# Redesigning a minibinder against a bacterial putative endonuclease

The target is a putative endonuclease from bacteria.

Target sequence: MKKSNVYLLTNKYNTVIYVGVTTDLVRRIYEHKTGVFRGFSYRYNCTKLVYYEEYSNMDMAIEREKQIKAGNRRRKEYLIRSTNPEWVDLAKEWLFPYV

Starting binder: MLSEEKIEEIAEDIIENMLSKDPDMKDIKYIGYERDGNYYDFEYQYVDDGQKFIRIWQVEDIGDDKIKLKAMLDYPEN

Computed backbone of the complex, before any changes:
């Protein structure tokens, strides 16, 4: 079964919250951090991974993504605080073999 | 490239189908959009517990008068 993730990114000031979904979290975070994908999150400097959830299939992750996106900012902050109250970068020690 | 009529339709659809779903999001206001290639960033303001926030929805023009909702972000307006 292929794993899927919904995830939240923020900027270094913890002011912008970006919501995404992926089937390859490590690669997606690498793309955000290196600017390989110069889209939406890049323009707002969202490179810090502050929250993620794992699902057994993409359909479940997509439904969760829609639920999170439908909510206000405060609901997203609650998710982050529940597991990561210091808003540390959860990927800061990840190894990225994609160079 | 999306016509202005289509852009207005999309802006209204996002309010009706996405933003109005949360009862705590009040005073929802469409601010406008910015285009970068095939991407349109639709900007909204809302109030939650007395605090103003900016919500941006990224929309992709995928041709043939079709669009795809891509990404979103929130930040406080102070």

All structures and binding outcomes here are computer predictions, not measurements.

1. The first design is D41M/F53E. Binder Asp41, on strand 2, rests against target Phe40 and forms a salt bridge with target Arg43, while binder Phe53, on strand 3, lies against target Arg73. With both changes, the binder is predicted to bind about as before, so neither is kept. Both new side chains preserve the packing, and binder Glu34 takes over the salt bridge, which may offset the loss of the aspartate.

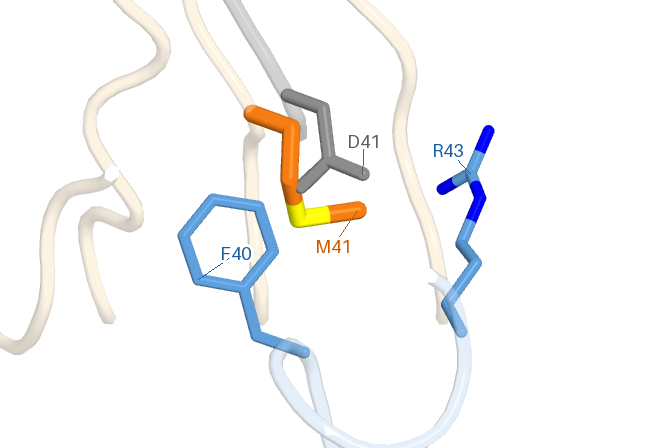
D41M beside target Phe40 and Arg43, with the old side chain gray, the new one orange and target residues blue. In every panel, a dashed line is a polar contact in that particular model; the discussion ignores those that don't recur across predictions.

2. Next is M25I/R55H. Binder Met25, in a loop, touches target Asn72. Binder Arg55, on strand 3, hydrogen-bonds to the target backbone at Lys69 and Gly71 but sits near the target's positive Lys76. Predicted binding is essentially unchanged, and the starting design stays. Ile25 keeps its contact, while His55 only grazes target Lys69. Losing the hydrogen bonds may be balanced by relief from charge repulsion.

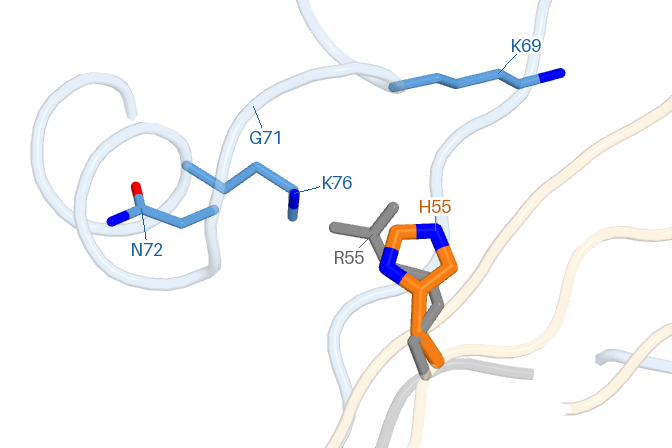
R55H with target Lys69, Gly71, Asn72 and Lys76.

3. M25L/A71R alters the same loop residue along with binder Ala71, which sits on strand 4 against target Tyr18 and Phe40. Swapping in this pair is expected to leave a weaker binder, and it is dropped. The complex cannot be modelled reliably, so the new contacts are unknown. Arginine may be too bulky beside the two rings, but either change could be responsible.

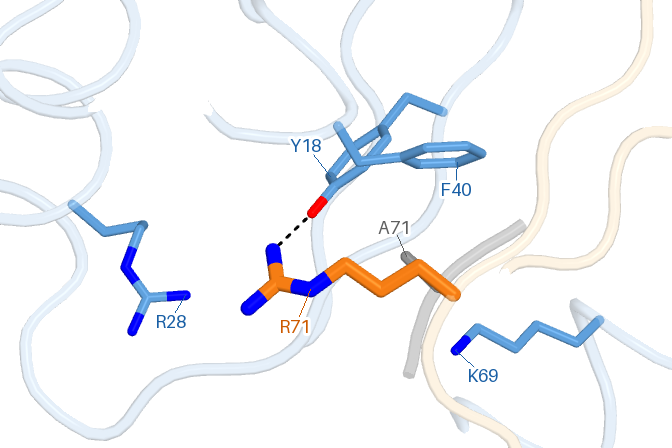
A71R with target Tyr18, Arg28, Phe40 and Lys69.

4. Y46Q/P76Y replaces binder Tyr46, on strand 2, which touches target Asn72 and hydrogen-bonds to the backbone of target Arg73. It also replaces binder Pro76, on strand 4, which just brushes target Thr15 and Arg73. The model expects binding to fall sharply, so the starting design stays. No trustworthy bound structure emerges, and contacts cannot show which change does the damage.

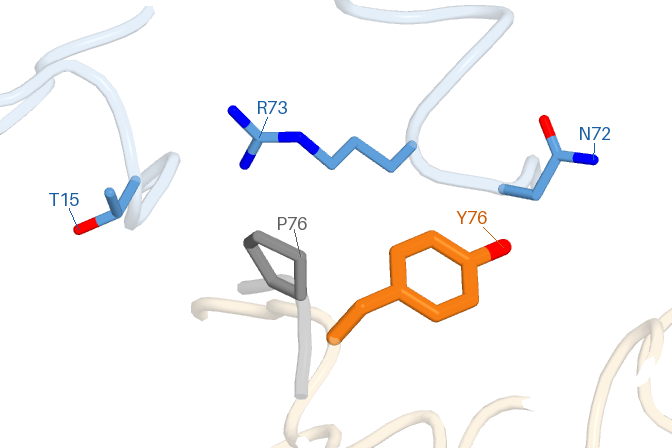
P76Y near target Thr15, Asn72 and Arg73.

5. D41E adds one methylene to the binder acid that meets target Phe40 and Arg43. Once it is adopted, the binder is predicted to bind more tightly, making this the best design so far. Glu41 keeps both interactions, while binder Leu73 gains contact with target Tyr18, and binder Tyr75 with target Tyr44. The extra reach may let strand 4 settle closer to these aromatic residues.

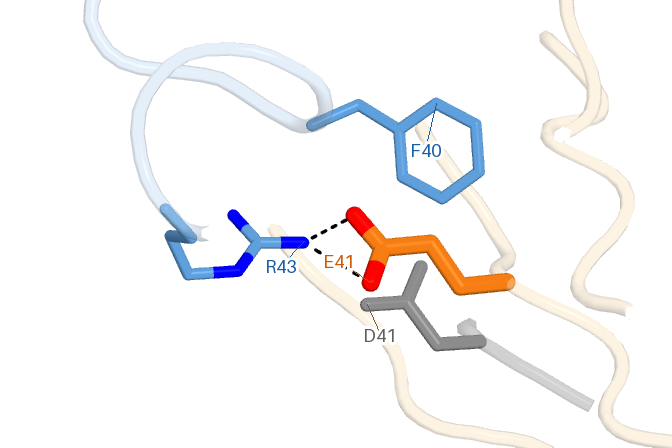
D41E beside target Phe40 and Arg43.

6. With D41E carried forward, Q58H changes binder Gln58, which leans on target Phe40 from strand 3. Computed binding is level with the best design so far, and the change is not kept. His58 touches the same ring, apparently offering nothing beyond what glutamine supplies. A salt bridge from binder Asp36 to target Arg43 disappears without evident cost.

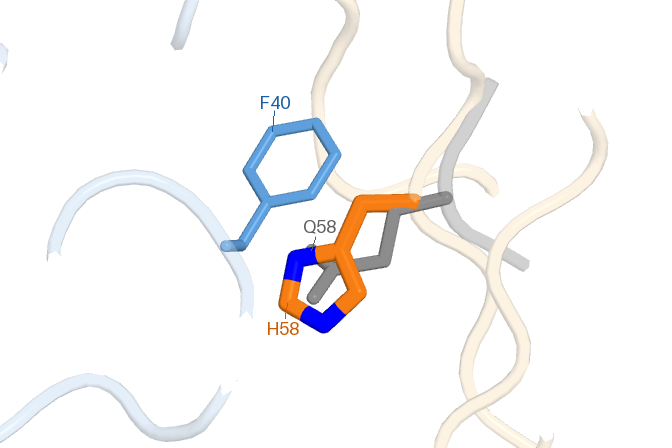
Q58H beside target Phe40.

7. In M18W/A71P, the original binder Met18, on helix 1, lightly touches target Lys66, Lys69 and Ala70, and binder Ala71 meets target Tyr18 and Phe40. These swaps give a weaker predicted binder and are discarded. Trp18 lies against both lysines, but Pro71 loses target Phe40, and binder Tyr75 loses target Tyr44. Proline has a constrained backbone and no amide hydrogen, so it may distort strand 4, although the tryptophan could also contribute.

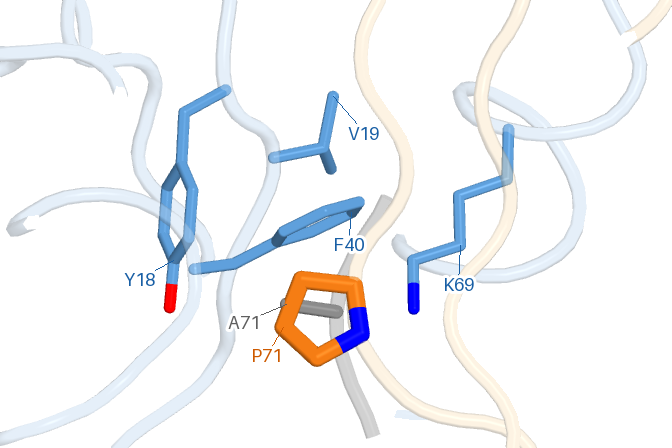
A71P with target Tyr18, Val19, Phe40 and Lys69.

8. Q58W puts a large ring in place of the binder glutamine that touches target Phe40. The model expects binding to hold, and Gln58 stays. Trp58 meets the same partner and gains no other. Since glutamine, histidine and tryptophan fare alike, this position seems to tolerate bulk without rewarding it.

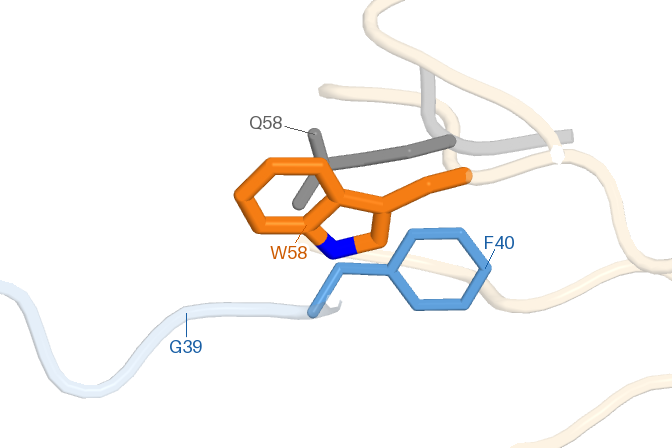
Q58W beside target Gly39 and Phe40.

9. Y75N changes binder Tyr75, on strand 4, which lies against target Val16 and Tyr44. With asparagine there, the binder is predicted to bind more loosely, so tyrosine is retained. Asn75 reaches only the valine, and the bridge from binder Asp36 to target Arg43 is lost, though binder Pro76 gains contact with target Arg73. The tyrosine ring probably matters because it spans two hydrophobic partners, which a short amide cannot do.

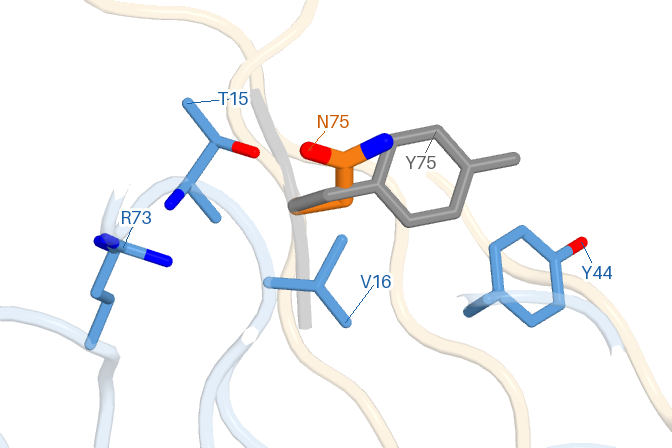
Y75N with target Thr15, Val16, Tyr44 and Arg73.

10. D22F replaces binder Asp22, a loop residue that touches target Asn72, hydrogen-bonds to its backbone and pairs with target Arg75. Predicted binding is about unchanged, and Asp22 stays. Phe22 rests on target Ala70, Gly71 and Arg75, and binder Met18 gains contacts along target residues 69 to 71, while binder Asp74 loses its salt bridge to target Lys76. New packing seems to compensate for the lost polar interactions.

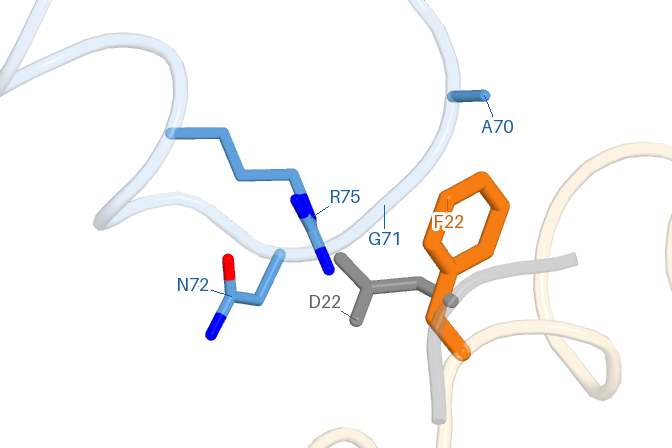
D22F with target Ala70, Gly71, Asn72 and Arg75.

11. M18Q places a polar side chain where binder Met18 skims target Lys66, Lys69 and Ala70. Swapping it in is expected to leave an equally good binder, and it is not carried forward. Gln18 makes only faint contact with target Ala70, suggesting that neither residue contributes much here.

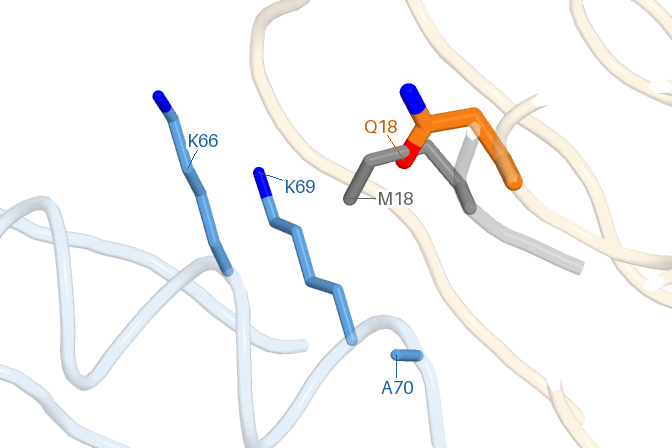
M18Q near target Lys66, Lys69 and Ala70.

12. D24S removes the charge of binder Asp24, a loop residue that forms salt bridges with target Arg74 and Arg75. The model expects binding to stay level, so Asp24 remains. Ser24 hydrogen-bonds to target Asn72, and binder Lys21 gains contact with target Ala70. These may compensate, or the bridges may be worth little, as is common where water competes for charged groups.

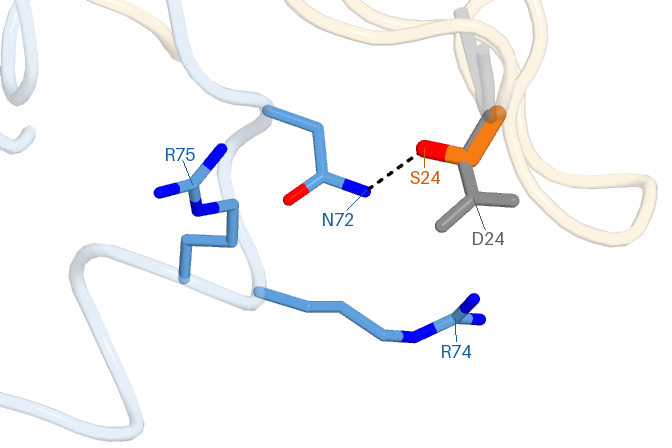
D24S with target Asn72, Arg74 and Arg75.

13. D74E lengthens binder Asp74, on strand 4. This residue pairs backbone to backbone with target Ile17, meets target Arg73 through packing and a backbone hydrogen bond, and forms a salt bridge with target Lys76. With the change, the binder is predicted to bind more tightly, and D41E/D74E becomes the best design so far. Glu74 keeps all but the hydrogen bond to Arg73 and now also packs against Lys76, while binder Met72 loses packing with target Val19 and Lys76. The longer acid plausibly fits these basic side chains better while preserving the strand pairing.

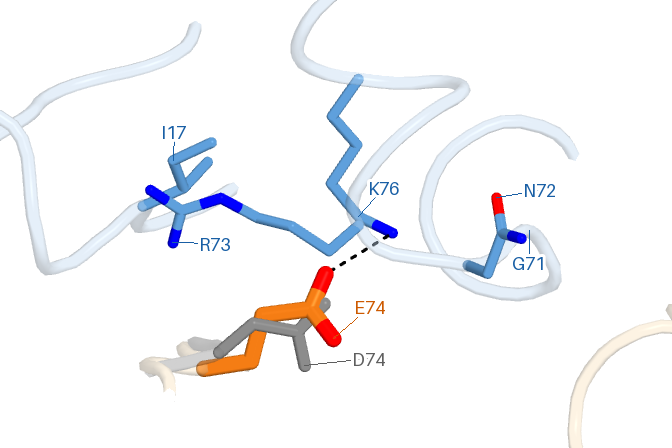
D74E with target Ile17, Arg73 and Lys76.

14. Y46S/K70R removes binder Tyr46, with its contacts to target Asn72 and the Arg73 backbone, and binder Lys70, on strand 4, which makes a backbone hydrogen bond with target Lys69. Predicted binding improves on the best design so far, and both changes are kept. Ser46 has no stable target contact, and Arg70 sits near the like charge of target Arg28, so their own contacts do not explain the gain. Binder Asp48 takes over the bond to the target Arg73 backbone, giving up its hydrogen bond to target Asn72 and its bridge to target Arg74. Binder Glu74 gains a bridge to target Arg73, and binder Arg55 loses its bond to target Lys69. This rearrangement may help, but neither change can be credited alone.

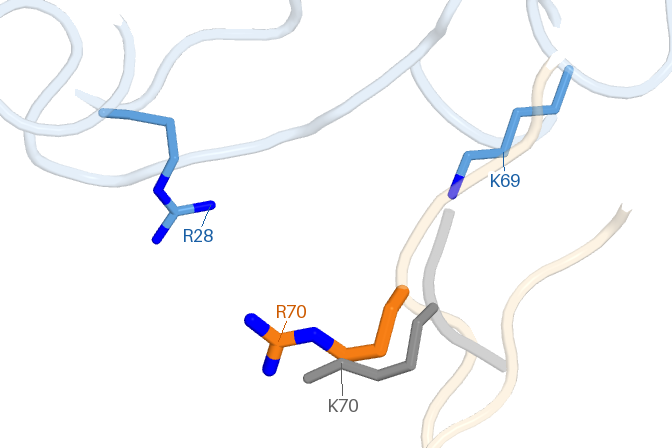
K70R near target Arg28 and Lys69.

15. W57F shrinks binder Trp57, which lies against target Lys69 from strand 3. The swap is predicted to leave a comparable binder and is not kept. Phe57 scarcely reaches the lysine, but binder Met18 now packs against it, perhaps making up the difference.

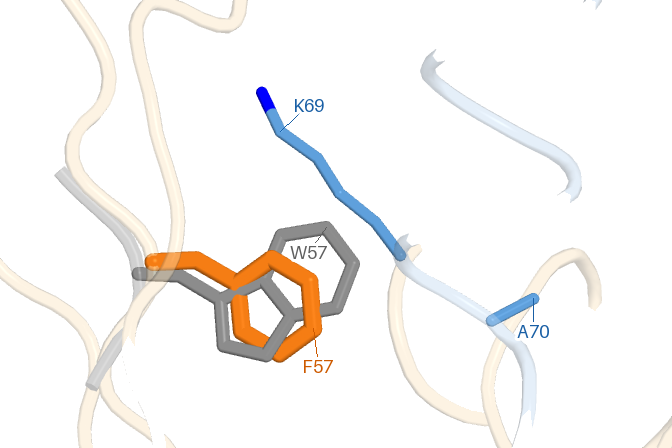
W57F near target Lys69 and Ala70.

16. E41Q neutralizes binder Glu41, which touches target Phe40 and pairs with target Arg43. The model expects binding to hold, and Glu41 stays. Gln41 keeps the packing while binder Glu34 again supplies the salt bridge. The earlier gain from glutamate may therefore owe more to shape than to charge. Methionine is also long and brought no gain, but it is nonpolar and was tested only alongside F53E.

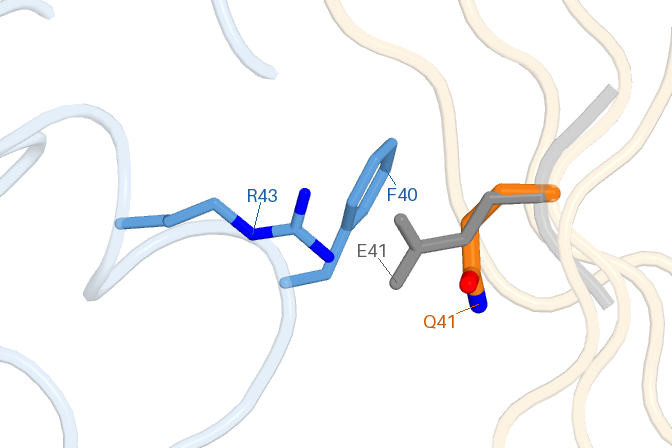
E41Q beside target Phe40 and Arg43.

The best design overall is design 14, which carries D41E/Y46S/K70R/D74E. It is predicted to bind far better than the starting binder, and its interface is modelled with confidence.

Final binder: MLSEEKIEEIAEDIIENMLSKDPDMKDIKYIGYERDGNYYEFEYQSVDDGQKFIRIWQVEDIGDDKIKLRAMLEYPEN

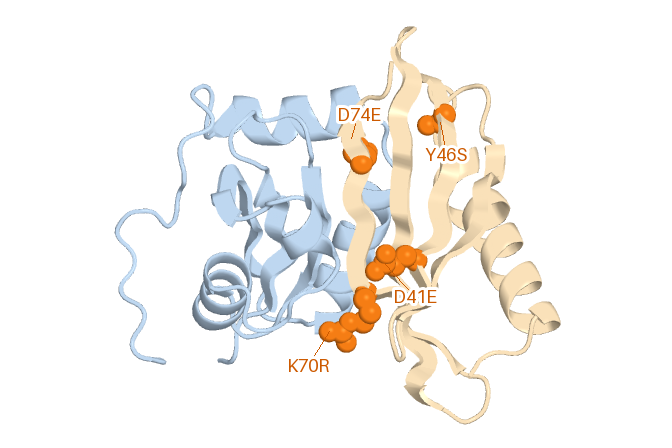
The final complex, with the target pale blue, the binder pale orange and the changed side chains as orange spheres.

The predictions favor a binder whose strand 4 pairs with the target backbone, through binder Met72 to target Val19 and binder Glu74 to target Ile17. Alongside, binder Ile56, Ala71, Leu73 and Tyr75 cover the target's hydrophobic patch of Val16, Tyr18, Phe40 and Tyr44. Single changes support tyrosine over asparagine at binder position 75, glutamate or glutamine at 41, and glutamate at 74, facing target Arg73 and Lys76. Binder Ser46 and Arg70 are supported only as a pair.

Acidic binder loops complement target Arg74 and Arg75, though binder Asp22 and Asp24 can each be replaced with little predicted effect. Binder position 58 accepts an amide or a ring, and 57 accepts a smaller ring. The predictions argue against trading away the binder's Tyr75 ring for a short polar group. They also caution against arginine or proline at binder position 71, each tested only with a second change, and most strongly against the combination Y46Q/P76Y.